# Nanobody mutations against Regulator of ribonuclease activity B

The target is Regulator of ribonuclease activity B, from Gammaproteobacteria: MYDLTALRQQTDEIIDNLLKDGSDPEALHIIEHHIAHHDFDKLEKLVVDAYKLGYEISEAEEIEDDQGNVLFVCDIVSEVKLNGDIITAQQQELLPLIEKAAAEYEGWGTYFEDPNAEEDEYGDDGEFFDDEDEADFNNAKVH

Starting nanobody (both chains are numbered sequentially): EVQLVESGGGVVQPGGSLRLSCVASRIIYGNFPMAWYRQTPGNQRDWLATITFLSSTKYADSVKGRFTVSRDNAKNTVYLQMNSLRPEDTALYYCRDRFRSYWGQGTLVTVSS

Computed backbone of the complex, before any changes:
């Protein structure tokens, strides 16, 4: 169903961006695998199976897909070191369950606050930042 | 806190081009699916384009061939390149994290002589 080579390359890219921004790969990161299904009962069965494997499960949310149809989403969550082999192993474990449920896998992500980030007016939006280039971006609520 | 900020809107003549940007907070890591929408007064938001976590793209028929969505993951930014603009493209343009209830504030595009 999914190209494992493409998934690994993306995992490596995400990890490289985290390391470049100062994340410690030996620290535990909250890894969220993003799951969607149009059928809540099938999503629920999938996440029960993931829970039995030792994952934490976020509350399901109801959203609209691009066409306005109801879509149910949740995250399959773990706390692990930032390691491509570990995350790839999680994907290899979860993808058979996701395929069996006919759910959609939309990748994984995490949160990290760059310790070198200063509160500034905004990030770069296609030109080198400074002076008066003010997207009205207020990053005052840094975590 | 997660924020999405659109920019790049403005006034442009018919046939012109604009590039919109959507910047996500730098605390988010991962190639989240993102979508562009637009809204005119008194109407619902119309979906325009989506880019998936693996960078596959989809487009609404009304913009196919004129608009291109792309991303720069190192900058946590998604772009909408709009070409061959028409007066009916005048709208407030929003980006959205497709799997979260995160919306930007919108950026206004006006296509007018």
């Amino acid at each position: 169903m999914y190209d494992l080579t493409a998934l690994r390359q993306q995992t490596d890219e995400i990890i490289d961006n985290l390391l470049k921004d100062g994340s410690d790969p030996e620290a535990l990161h909250i890894i969220e695998h993003h799951i969607a299904h149009h059928d809540f009962d099938k999503l629920e069965k999938l996440v029960v199976d993931a829970y039995k494997l030792g994952y934490e499960i976020s509350e399901a949310e109801e959203i609209e897909d691009d066409q306005g149809n109801v879509l149910f989403v949740c995250d399959i969550v773990s706390e692990v070191k930032l390691n491509g082999d570990i995350i790839t192993a999680q994907q290899q474990e979860l993808l058979p369950l996701i395929e069996k449920a006919a759910a959609e896998y939309e990748g994984w992500g995490t949160y990290f606050e760059d310790p070198n980030a200063e509160e500034d007016e905004y990030g770069d939006d296609g030109e080198f930042f400074d002076d008066e280039d003010e997207a009205d971006f207020n990053n005052a609520k840094v975590h | 806190e997660v924020q999405l900020v659109e920019s790049g809107g403005g006034v442009v003549q018919p046939g012109g081009s604009l590039r919109l940007s959507c910047v996500a907070s730098r605390i988010i890591y991962g190639n989240f699916p993102m979508a562009w929408y637009r809204q005119t007064p008194g109407n619902q938001r119309d979906w325009l384009a989506t880019i998936t976590f693996l960078s596959s793209t989809k487009y609404a028929d009304s913009v196919k061939g004129r608009f291109t969505v792309s991303r720069d993951n190192a900058k946590n930014t998604v772009y909408l390149q709009m070409n061959s603009l028409r007066p009916e493209d005048t709208a407030l343009y929003y980006c959205r994290d497709r799997f979260r209830s995160y919306w930007g504030q919108g950026t206004l595009v006006t296509v007018s002589s």

Every structure here, and the effect of every mutation, comes from computational prediction rather than measurement.

## Round 1: p.Tyr29Thr

The predicted interaction between the target and the p.Tyr29Thr variant is essentially unaffected, so the starting design remains the incumbent. In CDR1, Tyr29 lies against target Asn17, Leu18, Asp21 and Phe112 and hydrogen bonds to Asp21. Threonine keeps only the Leu18 contact and a backbone-to-backbone hydrogen bond with target Thr110, while binder Asn31 picks up target Ile14. That backbone pairing may matter more than the ring.

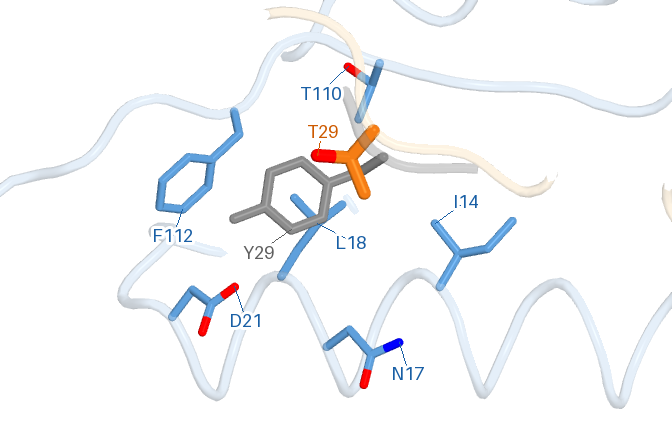
The p.Tyr29Thr site, with the old side chain in gray, the new one in orange, and target residues including Leu18, Asp21 and Thr110 in blue. These views use one predicted model apiece and draw its polar contacts as dashes; some don't hold up in repeat predictions, and the text doesn't count them.

## Round 2: p.Arg26Lys

Benchmarked against the incumbent, p.Arg26Lys ranks about equally for predicted binding and is set aside. Arg26, in CDR1, forms a salt bridge with target Asp21. The shorter lysine loses it and only grazes target Phe112, and binder Arg100 also loses its bridge to target Glu32. Neither ion pair appears essential.

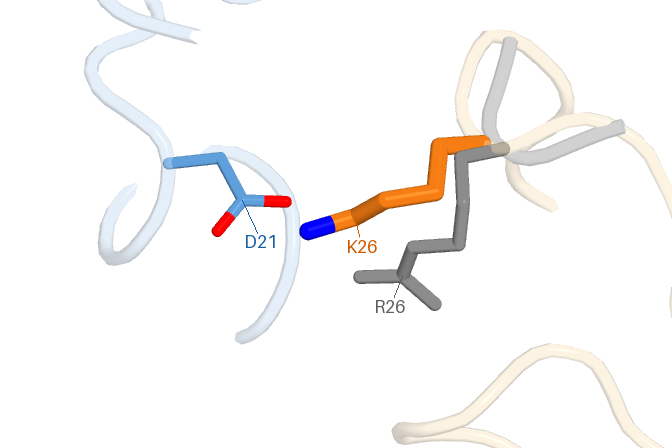
The p.Arg26Lys site with target Asp21.

## Round 3: p.Arg98Lys

The computed verdict on p.Arg98Lys is neutral, and the incumbent stays. Arg98, in CDR3, makes a salt bridge with target Asp66. Lysine preserves the bridge and also rests against that aspartate. With the charge and the partner retained, a similar result makes sense.

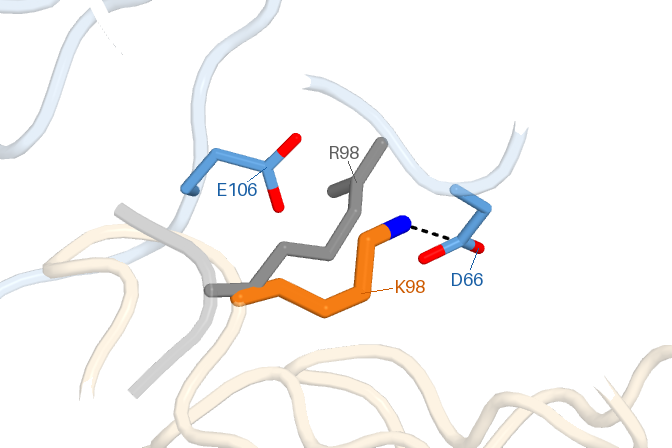
The p.Arg98Lys site with target Asp66 and Glu106.

## Round 4: p.Phe99Leu

Think of p.Phe99Leu as an upgrade to predicted binding, which makes this variant the new incumbent. The CDR3 phenylalanine touches target Ala36, Val73 and Glu106. Leucine keeps Glu106 and trades the other two for target His34.

Both side chains are hydrophobic, so shape is the likelier explanation. A smaller, branched group may settle against the target's strands more comfortably than a flat, rigid ring.

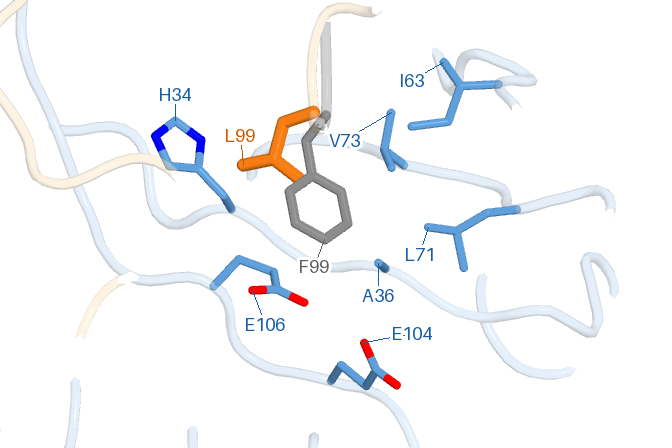
The p.Phe99Leu site with target His34, Ala36, Val73 and Glu106.

## Round 5: p.Ile28Met

The modelled interaction with the target hardly changes with p.Ile28Met, so the Leu99 design remains the incumbent. Ile28, in CDR1, leans on target Tyr111, and methionine does the same, while neighboring binder Ile27 adds a contact with target Phe112. A flexible nonpolar chain seems to serve that ring as well as a branched one.

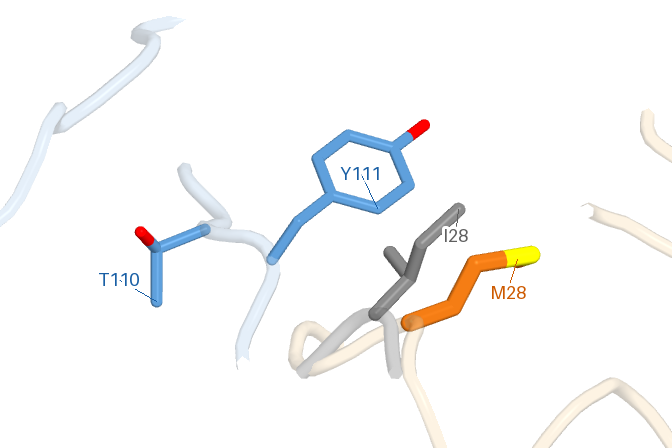
The p.Ile28Met site with target Thr110 and Tyr111, with the old binder laid onto the new pose.

## Round 6: p.Phe53Val

Compared with the incumbent, p.Phe53Val ranks lower for predicted binding and is dropped. Phe53, in CDR2, nestles among target Tyr2, Leu7, Gln10, Tyr105, Glu106 and Gly107, where a helix meets a strand. Valine keeps the backbone hydrogen bond to Gln10 and the contacts with Glu106 and Gly107, but no longer reaches Tyr2, Leu7 or Tyr105.

Binder Phe32 gains a contact with target Gly109, and binder Arg100 a hydrogen bond to target His34, without making up the difference. Valine is probably too small to cover this hydrophobic patch.

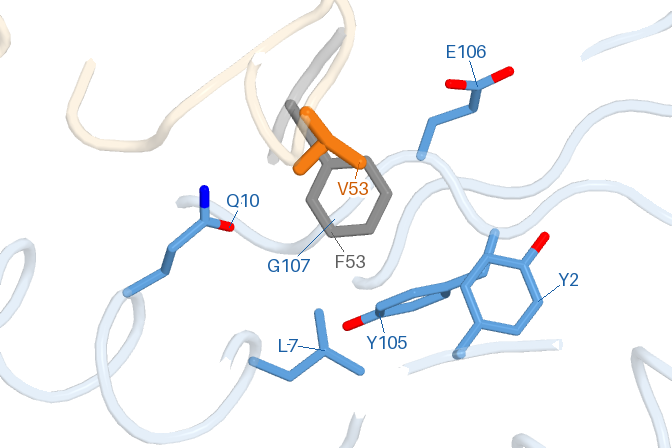
The p.Phe53Val site with target Tyr2, Leu7, Gln10 and Tyr105.

## Round 7: p.Arg96Lys

For p.Arg96Lys the predicted verdict is neutral, leaving the incumbent in place. Arg96, in CDR3, hydrogen bonds to the backbone of target Glu64, whereas lysine finds no stable partner. Binder Arg100 meanwhile forms a salt bridge with target Asp75. Either the lost bond is worth little or the new bridge offsets it.

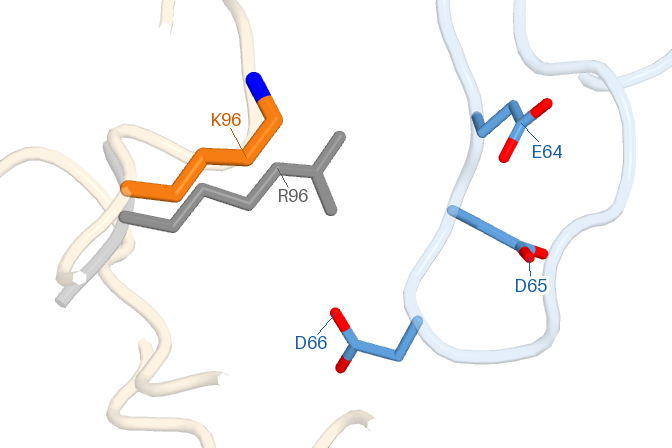
The p.Arg96Lys site with target Glu64, Asp65 and Asp66.

## Round 8: p.Leu54Trp

Think of p.Leu54Trp as a neutral mutation for predicted binding, and one that is not kept. Leu54, in CDR2, sits against target Ala6, Leu7 and Gln10. Tryptophan keeps Leu7, reaches Tyr2 and Tyr105, and hydrogen bonds to the Tyr105 backbone.

The surroundings adjust too. Binder Phe53 loses target Tyr2, binder Asn31 shifts from target Gln10 to Ile14, binder Phe32 meets target Gly109, and binder Asn73 gains a backbone hydrogen bond with target Asn17. The larger ring seems to redistribute contacts, partly at its neighbor's expense.

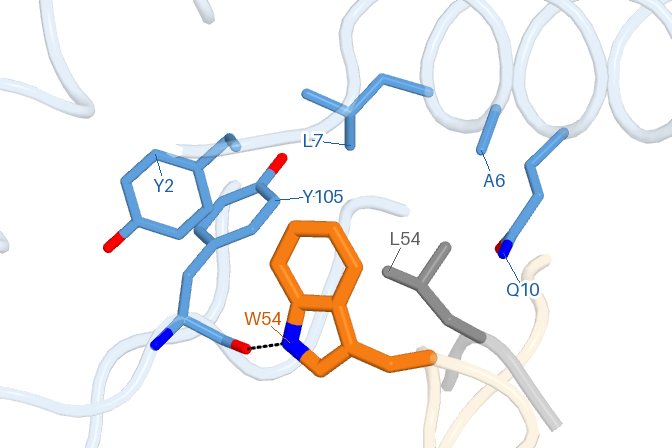
The p.Leu54Trp site with target Tyr2, Ala6, Leu7, Gln10 and Tyr105.

## Round 9: p.Ile28Thr

The computed interaction between the target and the p.Ile28Thr variant is much the same, so Ile28 stays. Threonine is branched like isoleucine but smaller and more polar, and it still touches target Tyr111. This contact apparently does not need a strongly hydrophobic side chain.

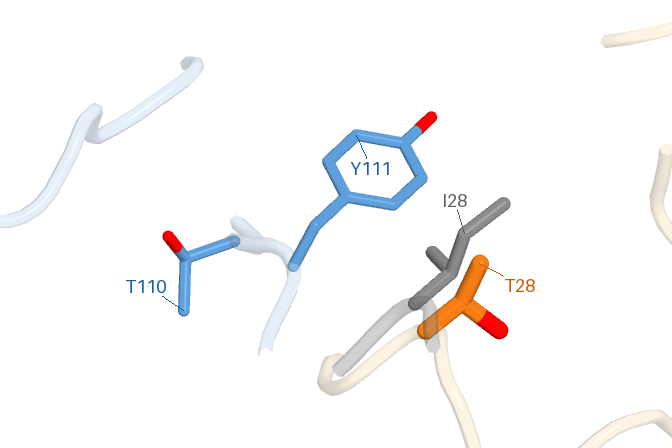
The p.Ile28Thr site with target Thr110 and Tyr111.

## Round 10: p.Tyr29Asp

Set against the incumbent, p.Tyr29Asp ranks lower for predicted binding and is discarded. Aspartate keeps the Leu18 contact and the backbone pairing with Thr110 on the target, but gives up tyrosine's contacts with Asn17, Asp21 and Phe112.

Threonine gave up those same contacts in round 1 without a clear penalty, so losing the ring is unlikely to be the whole story. Aspartate also puts a negative charge close to target Asp21, and that repulsion is the more plausible cause.

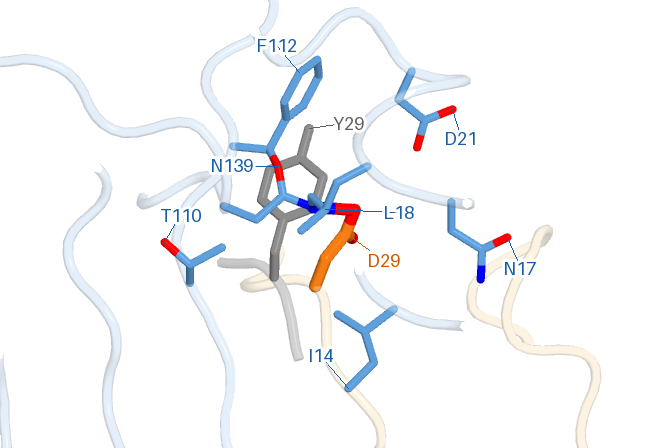
The p.Tyr29Asp site with target Leu18, Asp21, Thr110 and Phe112.

## Round 11: p.Ile28Tyr

The verdict on p.Ile28Tyr is neutral in the prediction, and the incumbent holds. Where isoleucine touches only target Tyr111, tyrosine also lies along His34, Gly109 and Thr110. It hydrogen bonds to target Glu32, His34 and the Gly109 backbone as well.

The contacts alone do not explain why this brings no gain. One possibility is that the new bonds merely replace those the polar groups would make with water.

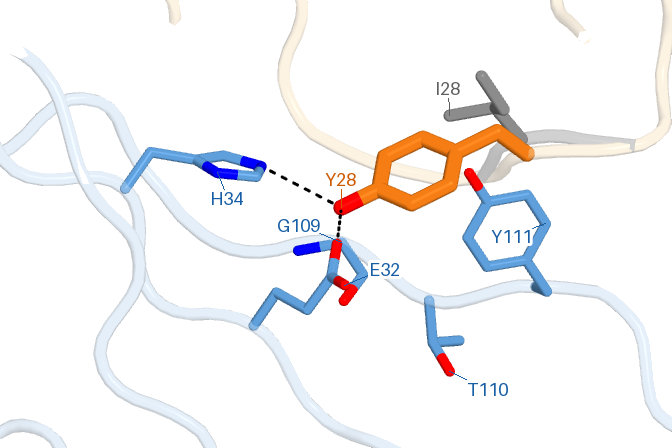
The p.Ile28Tyr site with target Glu32, His34, Gly109 and Tyr111.

## Round 12: p.Arg98Leu

Think of p.Arg98Leu as a step up in predicted binding, and it joins Leu99 in the new incumbent. In the Leu99 background, Arg98 forms salt bridges with target Asp66 and Glu106. Leucine gives up both and simply rests against Asp66.

The binder then grips this target loop differently. Lys58 in CDR2 takes over the salt bridge to Asp66, and framework Tyr37 hydrogen bonds to the Asp66 backbone. Framework Trp47 loses its hydrogen bond to Asp66 but gains contact with target Gln67. Since lysine at position 98 changed little, a reasonable inference is that replacing a long cation with a compact nonpolar group lets the loop seat better among these partners.

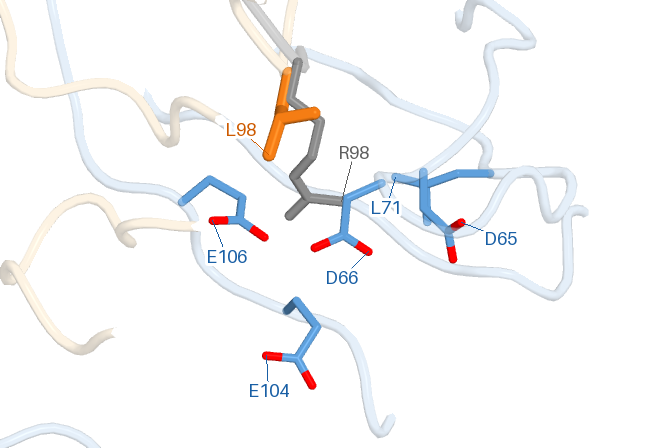
The p.Arg98Leu site with target Asp65, Asp66 and Glu106.

## Round 13: p.Phe32Tyr

The predicted interaction is largely unaffected by p.Phe32Tyr, and the incumbent keeps its phenylalanine. This CDR1 ring sits against target His34. Tyrosine holds that contact and adds a hydrogen bond to the histidine. The ring probably does the useful work, with little net return from the hydroxyl.

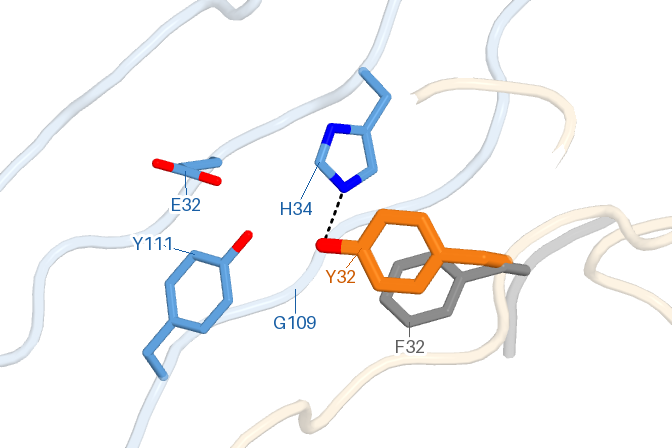
The p.Phe32Tyr site with target Glu32, His34 and Tyr111.

## Round 14: p.Ile28Leu

Benchmarked against the incumbent, p.Ile28Leu comes out level for predicted binding and is not carried forward. Leucine touches target Tyr111 just as isoleucine does. Taken with methionine, threonine and tyrosine, this suggests that binder position 28 cares little about size or branching.

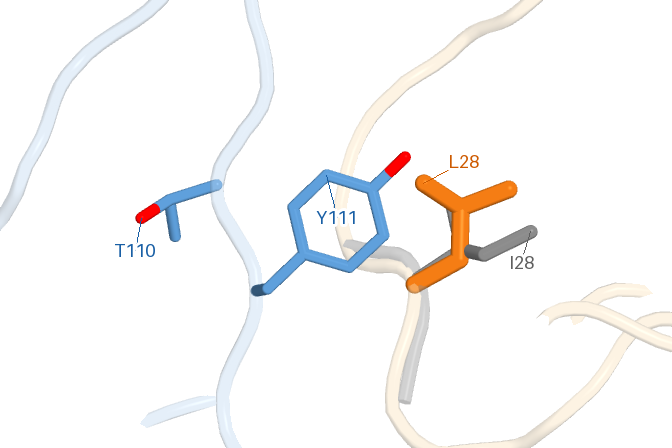
The p.Ile28Leu site with target Thr110 and Tyr111.

## Round 15: p.Phe53Arg

The computed verdict on p.Phe53Arg is a large loss, so the incumbent stands. The variant yields no reliable bound arrangement, which leaves no arginine contacts to interpret. Phenylalanine occupies the patch formed by target Tyr2, Leu7 and Tyr105, where burying a charge would probably be costly, even with Glu106 nearby. Together with the valine result, this points to a need for both bulk and nonpolar character.

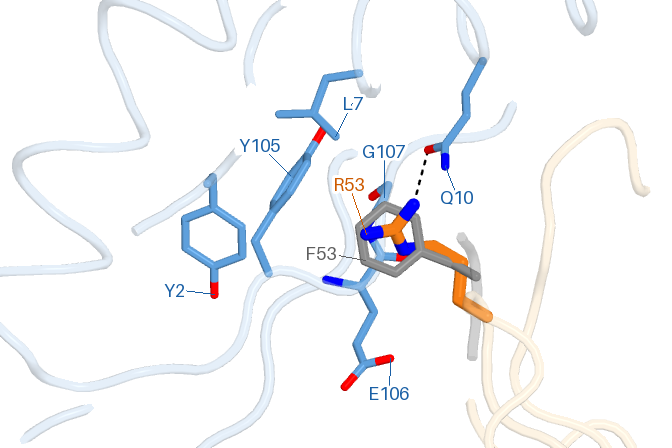
The p.Phe53Arg site with target Tyr2, Leu7, Tyr105 and Glu106.

## Round 16: p.Ser101Pro

Think of p.Ser101Pro as making no real difference to predicted binding, so serine stays. This CDR3 residue only brushes target Ile63, and proline's ring makes fuller contact with it. However, binder Arg26 loses its salt bridge to target Asp21, and binder Arg96 its hydrogen bond to the target Asp65 backbone. The changes may roughly cancel.

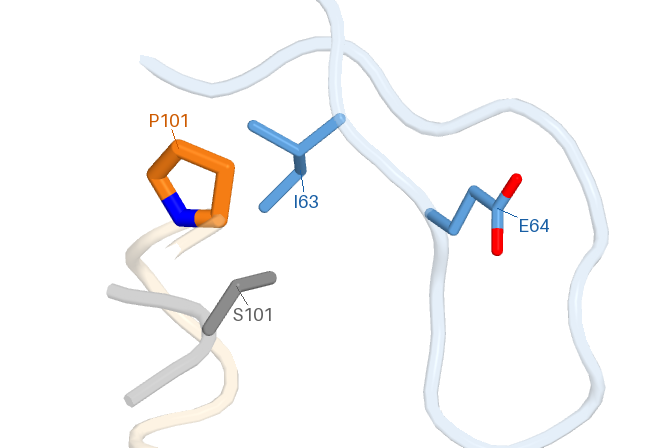
The p.Ser101Pro site with target Ile63 and Glu64.

## The final design and what the target wants

The best design carries p.Phe99Leu and p.Arg98Leu. It ranks far above the starting nanobody for predicted binding, and its interface is modelled with confidence.

Final sequence: EVQLVESGGGVVQPGGSLRLSCVASRIIYGNFPMAWYRQTPGNQRDWLATITFLSSTKYADSVKGRFTVSRDNAKNTVYLQMNSLRPEDTALYYCRDLLRSYWGQGTLVTVSS

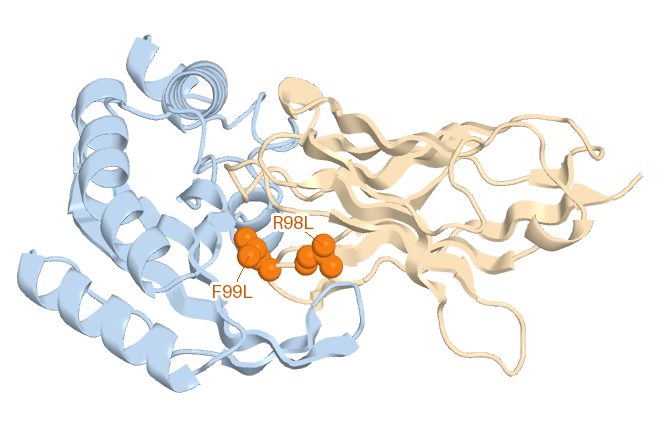
The whole final complex, with the target in pale blue, the binder in pale orange, and the p.Arg98Leu and p.Phe99Leu side chains as orange spheres.

The predictions favor a large nonpolar ring at binder position 53, covering target Tyr2, Leu7 and Tyr105. In CDR3 they favor leucine at 99, against target His34 and Glu106, and leucine at 98, beside target Asp66. That aspartate still has polar partners in binder Tyr37, Thr50 and Lys58, though these were not mutated themselves.

CDR1 pairs its backbone with the target, through positions 27 and 29 to Phe112 and Thr110, and is more forgiving about side chains. Position 28 accepts all the uncharged residues tried, 29 takes tyrosine or threonine, and 32 takes phenylalanine or tyrosine.

The predictions argue against a small or charged residue at binder position 53, and against a negative charge at 29, near target Asp21. They also give little reason to chase extra hydrogen bonds at 28, 32 or 54. Although this target is acidic, both predicted gains come from placing leucine in CDR3, once in exchange for a salt-bridging arginine.